# Fitting an antibody to a bacterial DUF7660 protein

A tryptophan sits on a helix of this bacterial DUF7660 domain-containing protein, in a binding site it shares with tyrosines, alanines and several acidic residues. A series of antibody Fv variants was ranked against that surface.

The target sequence: MDLHEQINLVDSNKKLAEFVEALQNDLLSNPEDWENTRLDLFLEAMAAWVHSMENVYKNTGGEFPNQPSWKMIADILYAAKGYE

The starting antibody: VH: EVQLVESGGGLVQPGGSLRLSCAASGFKIPSKYMNWVRQAPGKGLEWVGEIRRVASFVTTHYAESVKGRFTISRDDSKNSLYLQMNSLKTEDTAVYYCARIPKFNNSPPNSPNSKDPWGQGTTVTVSS VL: DIVMTQTPLSLSVTPGQPASISCKSSQSLLDSGGHTLLNWVLQKPGQSPQRLIYEASNRASGVPDRFSGSGSGTDFTLKISRVEAEDVGVYYCMQLLNLATFGQGTKLEIK

In silico complex, binder last:
């Protein structure tokens, strides 16, 4: 299952853990698809996403939730792969 | 090898519609910042629009000249990008390219993957 | 919209001589993160466009050292120190700060 499909199933801590493991395996198997392979770049991208993600929710027709969800955490981690 | 191939061009009358396709190989479109660019006969390059997936979100943006008439979409299962063109005008006559043009570019000068692919183009002619 | 203006629109150069192309933007291309979002693109005859320079001054992979980009803010320059026959084509500057916009292009020909 591709990461962009699996992320829609993340609704619990167990599903989040499975997603994080899949994200790690994606890095190990397809490092050429990752822009942020160093930890400092990954954290920088994560922070940039978190700063801007409210606008992304609004621009895609969604509401920005008042409370974090398991899927929101997965989105943050997945975005850090290549967000600039 | 990273490759983009456009298709779906042709002759269409003003007010008509056409859908262009762009098939990617060597990389997955959902992880990439993708663009449509056009070039009218004997003219320069004109940016048409962009589509990007970040995490579970998809965003699109368009040039003012095509906004409301053109729609960029993708099909992840076919690793393909599409340009739906409606209400076509004679000034839309051009060669249409799909291309990867990231908004931010931090790649080192000597990166093995520094050449961002452009397709070979597909020709759209809007004429009576 | 950010307007990109190139000069000259056509350039005829003797092989081995330098060439210089100017690009001006209607507003600064410096983003809040300190990146200057200006690319140079070459379209050789009968070919698809290819990137030469990104972020104003960085050469893309495989681009010869004779190509150099410079400038900041609104004024940018592409220089070719010694023009060769394979350099023939149309050169575009392109801003990426607010969506994307190309300049009009500069056609480089060999005398």
């Amino acid at each position: 299952m591709d990461l962009h499909e699996q992320i829609n199933l993340v609704d619990s801590n167990k599903k989040l853990a499975e997603f994080v493991e899949a994200l790690q395996n994606d890095l190990l198997s397809n490092p050429e698809d990752w822009e942020n392979t160093r930890l400092d770049l990954f954290l920088e991208a994560m922070a940039a996403w978190v700063h801007s993600m409210e606008n992304v929710y609004k621009n895609t027709g969604g509401e920005f939730p008042n409370q974090p969800s398991w899927k929101m955490i997965a989105d943050i981690l997945y975005a850090a792969k290549g967000y600039e | 090898e990273v490759q983009l191939v456009e298709s779906g061009g042709g002759l269409v009358q003003p007010g008509g519609s056409l859908r262009l396709s762009c098939a990617a190989s060597g990389f997955k479109i959902p992880s990439k910042y993708m663009n449509w660019v056009r070039q009218a006969p004997g003219k320069g390059l004109e940016w048409v629009g962009e589509i990007r997936r970040v995490a579970s979100f998809v965003t699109t943006h368009y040039a003012e000249s095509v906004k409301g008439r053109f729609t960029i979409s993708r099909d992840d299962s076919k690793n393909s990008l599409y340009l739906q063109m409606n209400s076509l005008k004679t000034e839309d006559t051009a060669v249409y390219y799909c291309a990867r043009i990231p908004k931010f570019n931090n790649s080192p000068p000597n990166s093995p993957n520094s050449k961002d692919p452009w397709g070979q183009g597909t020709t759209v002619t809007v004429s009576s | 919209d950010i307007v990109m203006t190139q000069t000259p629109l056509s350039l005829s150069v003797t092989p081995g001589q330098p060439a210089s192309i100017s690009c001006k933007s209607s507003q600064s291309l410096l983003d809040s993160g300190g990146h200057t979002l200006l690319n140079w693109v070459l379209q050789k005859p009968g070919q698809s466009p290819q990137r030469l320079i990104y972020e104003a001054s960085n050469r893309a992979s495989g681009v010869p050292d004779r190509f150099s980009g410079s400038g900041s803010g609104t004024d940018f320059t592409l220089k070719i120190s010694r023009v060769e026959a394979e350099d023939v084509g149309v050169y575009y500057c392109m801003q990426l700060l607010n969506l994307a916009t190309f300049g009009q292009g500069t056609k480089l020909e060999i005398k």

Nothing was measured in a lab: every structure and outcome came from a model's predictions. H: and L: mark the antibody's heavy and light chains, and target residues have no prefix. Numbering runs sequentially along each chain and follows no antibody scheme.

At the start, CDR-H2 supplied most of the contacts, with H:Val54 and H:Phe57 against Trp49, while CDR-H3 reached Glu84. Each design was built on and compared with the best so far, called the reference.

## 1. H:Arg52

Changing H:arginine 52 to glutamine, in CDR-H2, was computed to be favorable and set a new reference. Arginine had only grazed Gly82, Tyr83 and Glu84, and glutamine grazed Gly82 alone. The benefit may have arisen elsewhere: H:Lys28 settled against Asp33, while H:Lys32 gained a hydrogen bond to the Asp33 backbone and a salt bridge with Glu35.

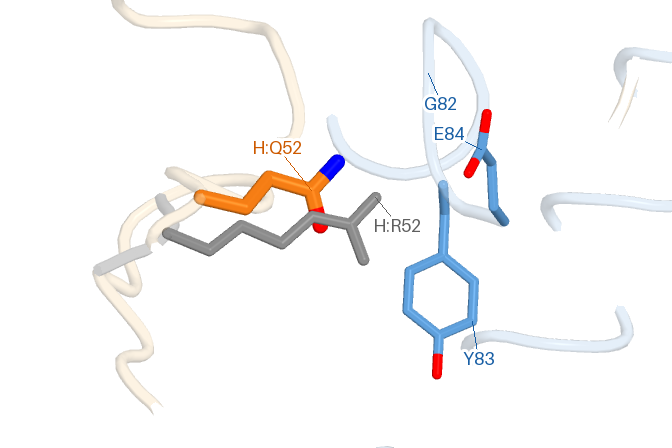
H:arginine 52 (gray) to glutamine (orange), with the target's Gly82, Tyr83 and Glu84 in blue. Dashes in these pictures mark polar contacts in a single prediction; the text follows the consensus of the predictions, so the two can differ.

## 2. H:Arg53 and H:Val58

Two CDR-H2 substitutions, H:arginine 53 to threonine and H:valine 58 to threonine, together underperformed in silico and were dropped. Arginine had lain against His4 and hydrogen-bonded to it, whereas threonine found no lasting contact. Position 58 skimmed Thr60 either way. Losing His4 is a plausible cause, though the substitutions were not separated.

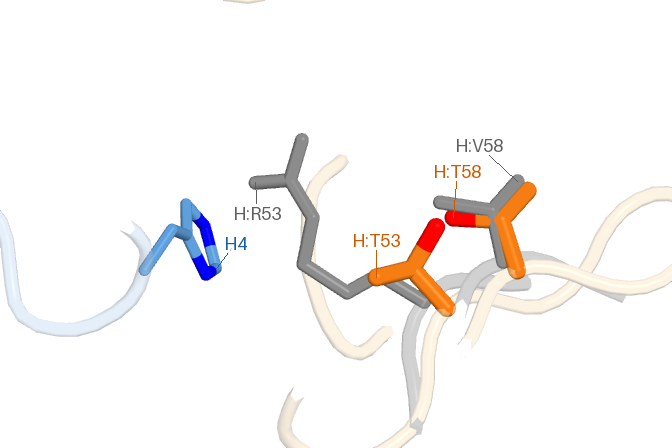
H:arginine 53 to threonine and H:valine 58 to threonine, shown with His4.

## 3. H:Asn106

Swapping H:asparagine 106 to aspartate, in CDR-H3, made the antibody far less likely to bind, by the model, so the reference stood. Asparagine had hydrogen-bonded to Asn36 and rested on Leu41. The variant could not be placed reliably, so repulsion from nearby acidic residues is only an inference.

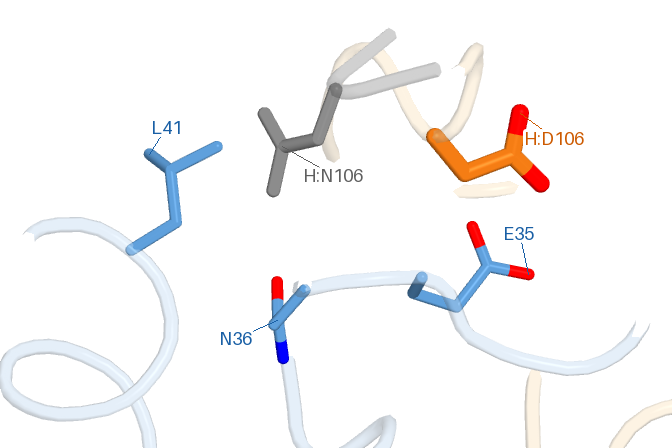
H:asparagine 106 to aspartate, overlaid on the reference's pose, with Glu35, Asn36 and Leu41.

## 4. H:Asn106

Taking H:asparagine 106 to lysine left the prediction about level, and asparagine stayed. Lysine kept the Leu41 contact and traded the Asn36 hydrogen bond for a salt bridge with Glu44, while H:Ser56 lost touch with Ile7. Gains and losses may have canceled.

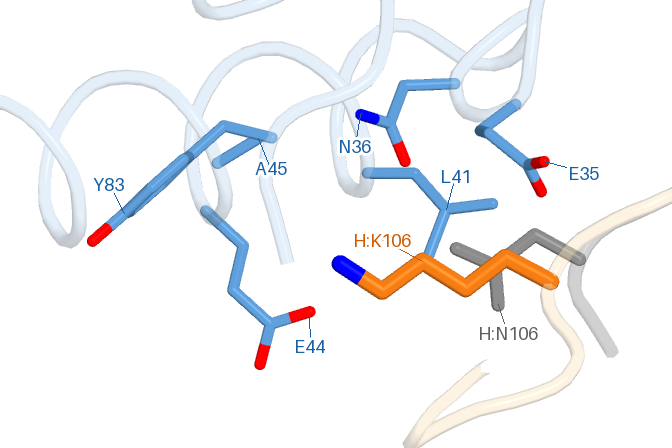
H:asparagine 106 to lysine, near Asn36, Leu41 and Glu44.

## 5. H:Arg53

The substitution of H:arginine 53 to glycine was computed to be strongly unfavorable and was discarded. Arginine had held His4, but with glycine the model found no dependable arrangement for the complex. Removing the side chain may have both erased that contact and loosened CDR-H2.

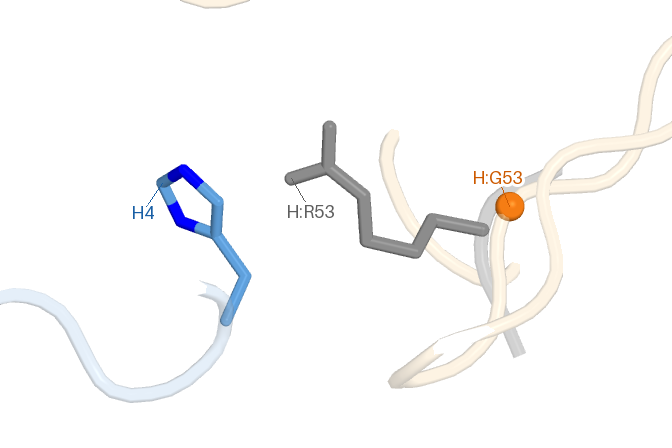
H:arginine 53 to glycine, beside His4.

## 6. H:Pro30 and L:Gly33

A design combining H:proline 30 to leucine in CDR-H1 with L:glycine 33 to arginine in CDR-L1 outperformed the reference in silico and replaced it. Leucine reached His4, where proline had lacked a stable partner. Glycine had merely brushed Glu44, but arginine lay along Glu44 and Ala48 and hydrogen-bonded to the Glu84 backbone. Both added contacts, so neither can take sole credit.

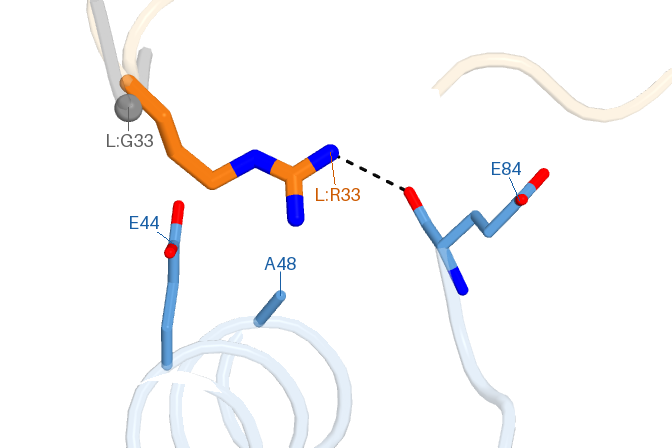
L:glycine 33 to arginine, with Glu44, Ala48 and Glu84.

## 7. H:Val54

With H:valine 54 to tyrosine, in CDR-H2, the model judged binding less likely, and valine was retained. Valine had nestled among Trp49, Ala79 and Tyr83. Tyrosine kept both aromatic neighbors but met Gly82 instead of Ala79, suggesting that its ring was too large for the same niche.

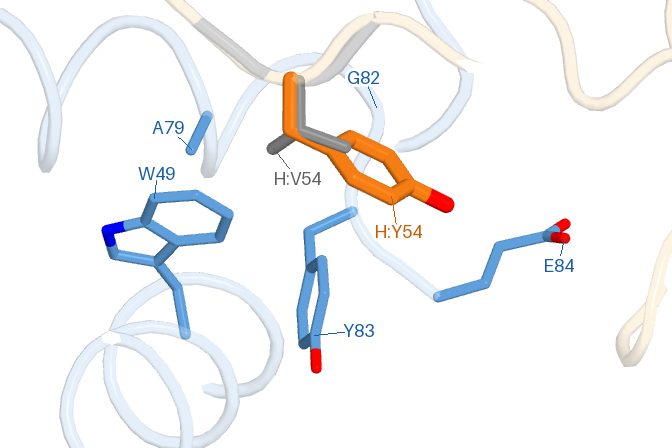
H:valine 54 to tyrosine, among Trp49, Ala79, Gly82 and Tyr83.

## 8. H:Asn106

On the updated reference, H:asparagine 106 to lysine made no appreciable computed difference and was not adopted. This time lysine preserved both the Asn36 hydrogen bond and the Leu41 contact. The position seemed to accept a neutral or positive polar side chain much more readily than a negative one.

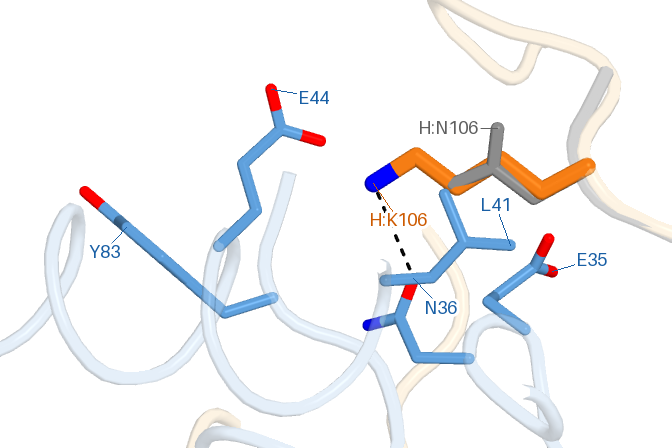
H:asparagine 106 to lysine, with Glu35, Asn36, Leu41 and Glu44.

## 9. H:Leu30

Shortening H:leucine 30 to valine was roughly neutral in silico, so leucine remained. The His4 contact faded and L:Arg33 no longer lay against Glu44, while H:Asn113 gained contact with Glu35. Close packing between position 30 and His4 therefore appeared dispensable.

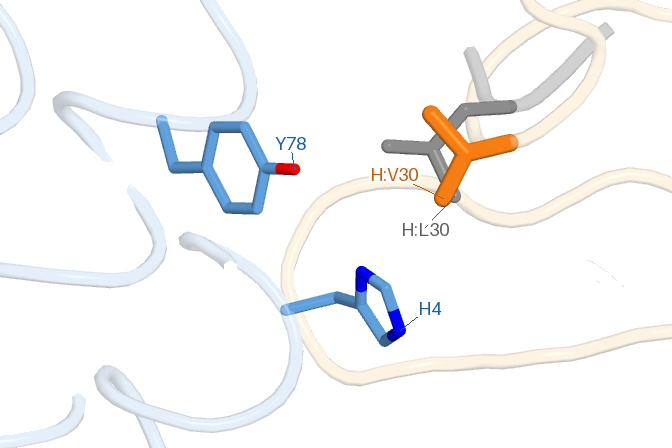
H:leucine 30 to valine, near His4 and Tyr78.

## 10. H:Ser56

The design carrying H:serine 56 to lysine, in CDR-H2, underperformed by a wide margin in silico and was set aside. Serine had hydrogen-bonded to Lys71 and Asp75, with a further backbone bond to Asp75. Lysine lost all of these and brought its positive charge close to Lys71. H:Val54 also parted from Tyr83, and H:Ala55 from Ala79, suggesting that the disruption spread along the loop.

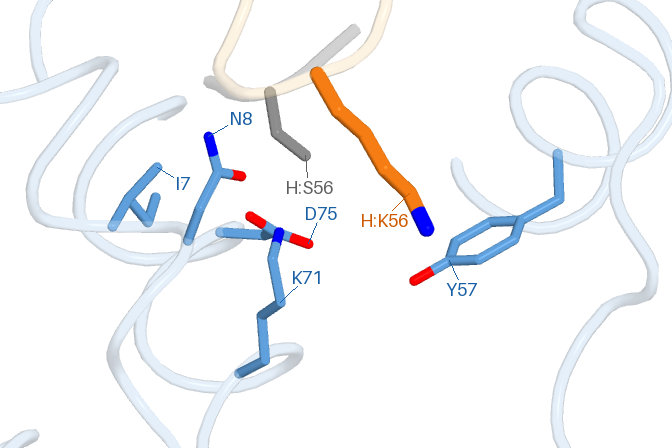
H:serine 56 to lysine, with Tyr57, Lys71 and Asp75.

## 11. H:Pro102

Changing H:proline 102 to lysine, in CDR-H3, made the antibody far more likely to bind, by the model, and this became the reference. Proline had scarcely reached Glu84, whereas lysine formed a salt bridge with Glu35. H:Asn106 also engaged Glu35, and H:Lys32 took over the Asp33 salt bridge from H:Lys28. Added positive charge probably suited this acidic stretch.

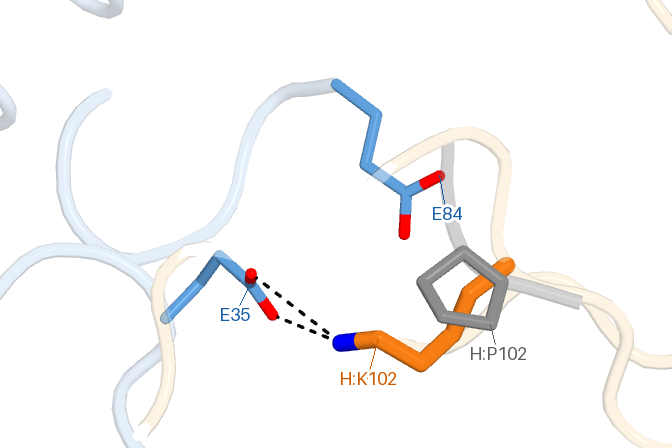
H:proline 102 to lysine, with Glu35 and Glu84.

## 12. H:Lys28 and H:Lys103

Pairing H:lysine 28 to histidine in CDR-H1 with H:lysine 103 to histidine in CDR-H3 gave a near tie in the model, and both lysines stayed. Position 28 was by now peripheral. Position 103 stopped leaning on Glu84 but kept its backbone hydrogen bond there, an interaction that needs no particular side chain.

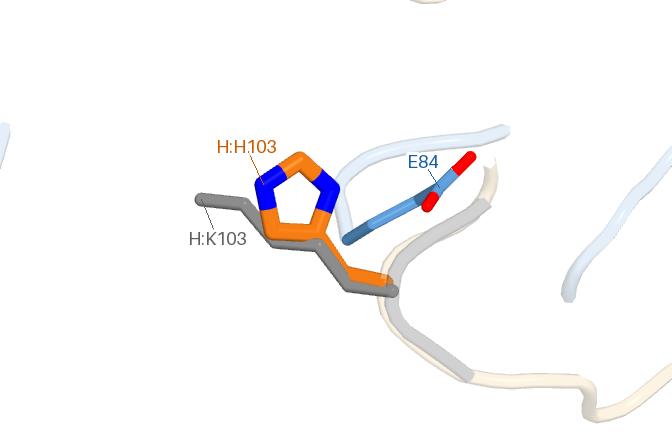
H:lysine 103 to histidine, beside Glu84.

## 13. H:Ser31

In CDR-H1, H:serine 31 to aspartate was computed to be favorable and was carried forward. Serine had made only glancing contact with Tyr78. Aspartate formed a salt bridge with Lys81, which apparently outweighed its closeness to the similarly charged Asp33.

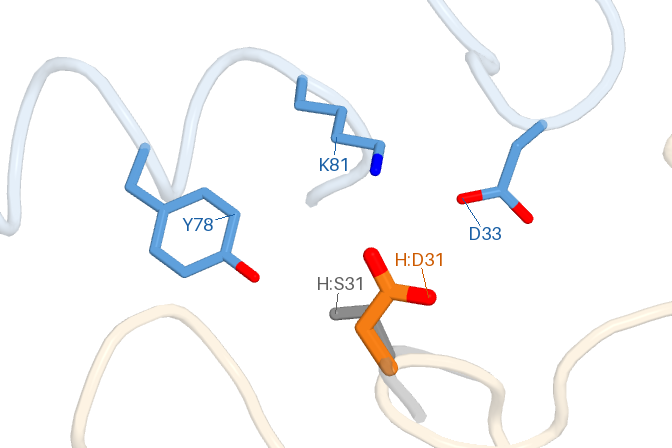
H:serine 31 to aspartate, with Asp33, Tyr78 and Lys81.

## 14. H:Arg53

Turning H:arginine 53 to asparagine lowered the modelled likelihood of binding, so arginine was kept. Like threonine, asparagine lost His4 and found no consistent replacement. Arginine's reach may be what the shorter residues lacked.

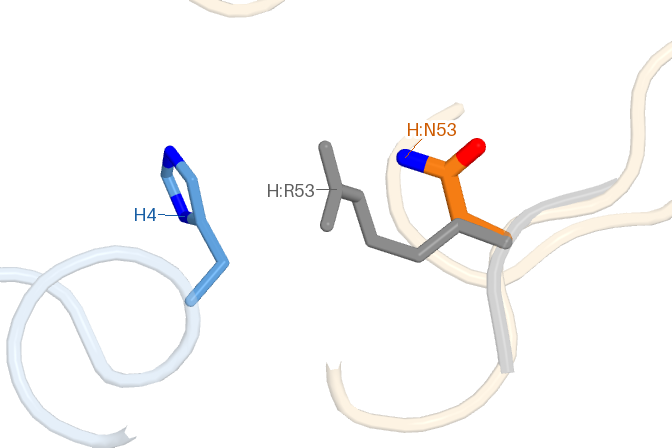
H:arginine 53 to asparagine, shown with His4.

## 15. H:Phe57

Enlarging H:phenylalanine 57 to tryptophan, in CDR-H2, underperformed in silico and left the reference in place. Both rings touched Trp49, Val56, Tyr57 and Thr60, but tryptophan lost Asp75. The bigger ring may have fitted less well, and a new hydrogen bond from H:Ser107 to Glu35 evidently did not compensate.

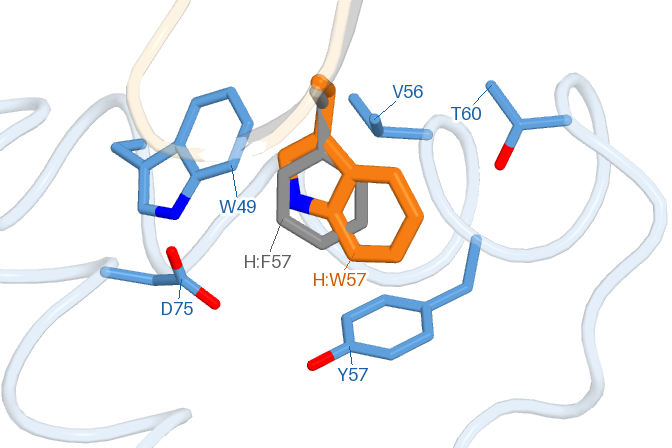
H:phenylalanine 57 to tryptophan, among Trp49, Val56, Tyr57, Thr60 and Asp75.

## What this target wants

Design 13 was the best overall, with a confidently predicted interface, and was far more likely to bind than the start, by the model. It carried H:Leu30, H:Asp31, H:Gln52, H:Lys102 and L:Arg33.

Its sequence: VH: EVQLVESGGGLVQPGGSLRLSCAASGFKILDKYMNWVRQAPGKGLEWVGEIQRVASFVTTHYAESVKGRFTISRDDSKNSLYLQMNSLKTEDTAVYYCARIKKFNNSPPNSPNSKDPWGQGTTVTVSS VL: DIVMTQTPLSLSVTPGQPASISCKSSQSLLDSRGHTLLNWVLQKPGQSPQRLIYEASNRASGVPDRFSGSGSGTDFTLKISRVEAEDVGVYYCMQLLNLATFGQGTKLEIK

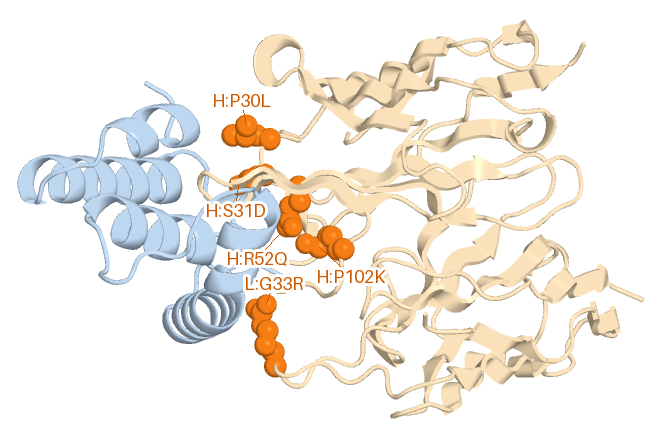
The final complex, with the target pale blue, the antibody pale orange and side chains that differ from the start as orange spheres.

The predictions favor a closely fitted CDR-H2: a long arginine at H:53 against His4, a compact valine at H:54 and a phenylalanine at H:57 against Trp49, and a small hydrogen-bonding serine at H:56 for Lys71 and Asp75.

Around that core, they favor locally matched charges, with lysine at H:102 for Glu35 and aspartate at H:31 for Lys81. Glutamine is preferred to arginine at H:52, perhaps indirectly. Arginine at L:33, which ended up salt-bridged to Glu44, is supported only as part of a pair with leucine at H:30.

The predictions argue against shortening H:53, placing bulkier aromatics at H:54 or H:57, putting lysine at H:56 beside Lys71, or introducing a negative charge at H:106.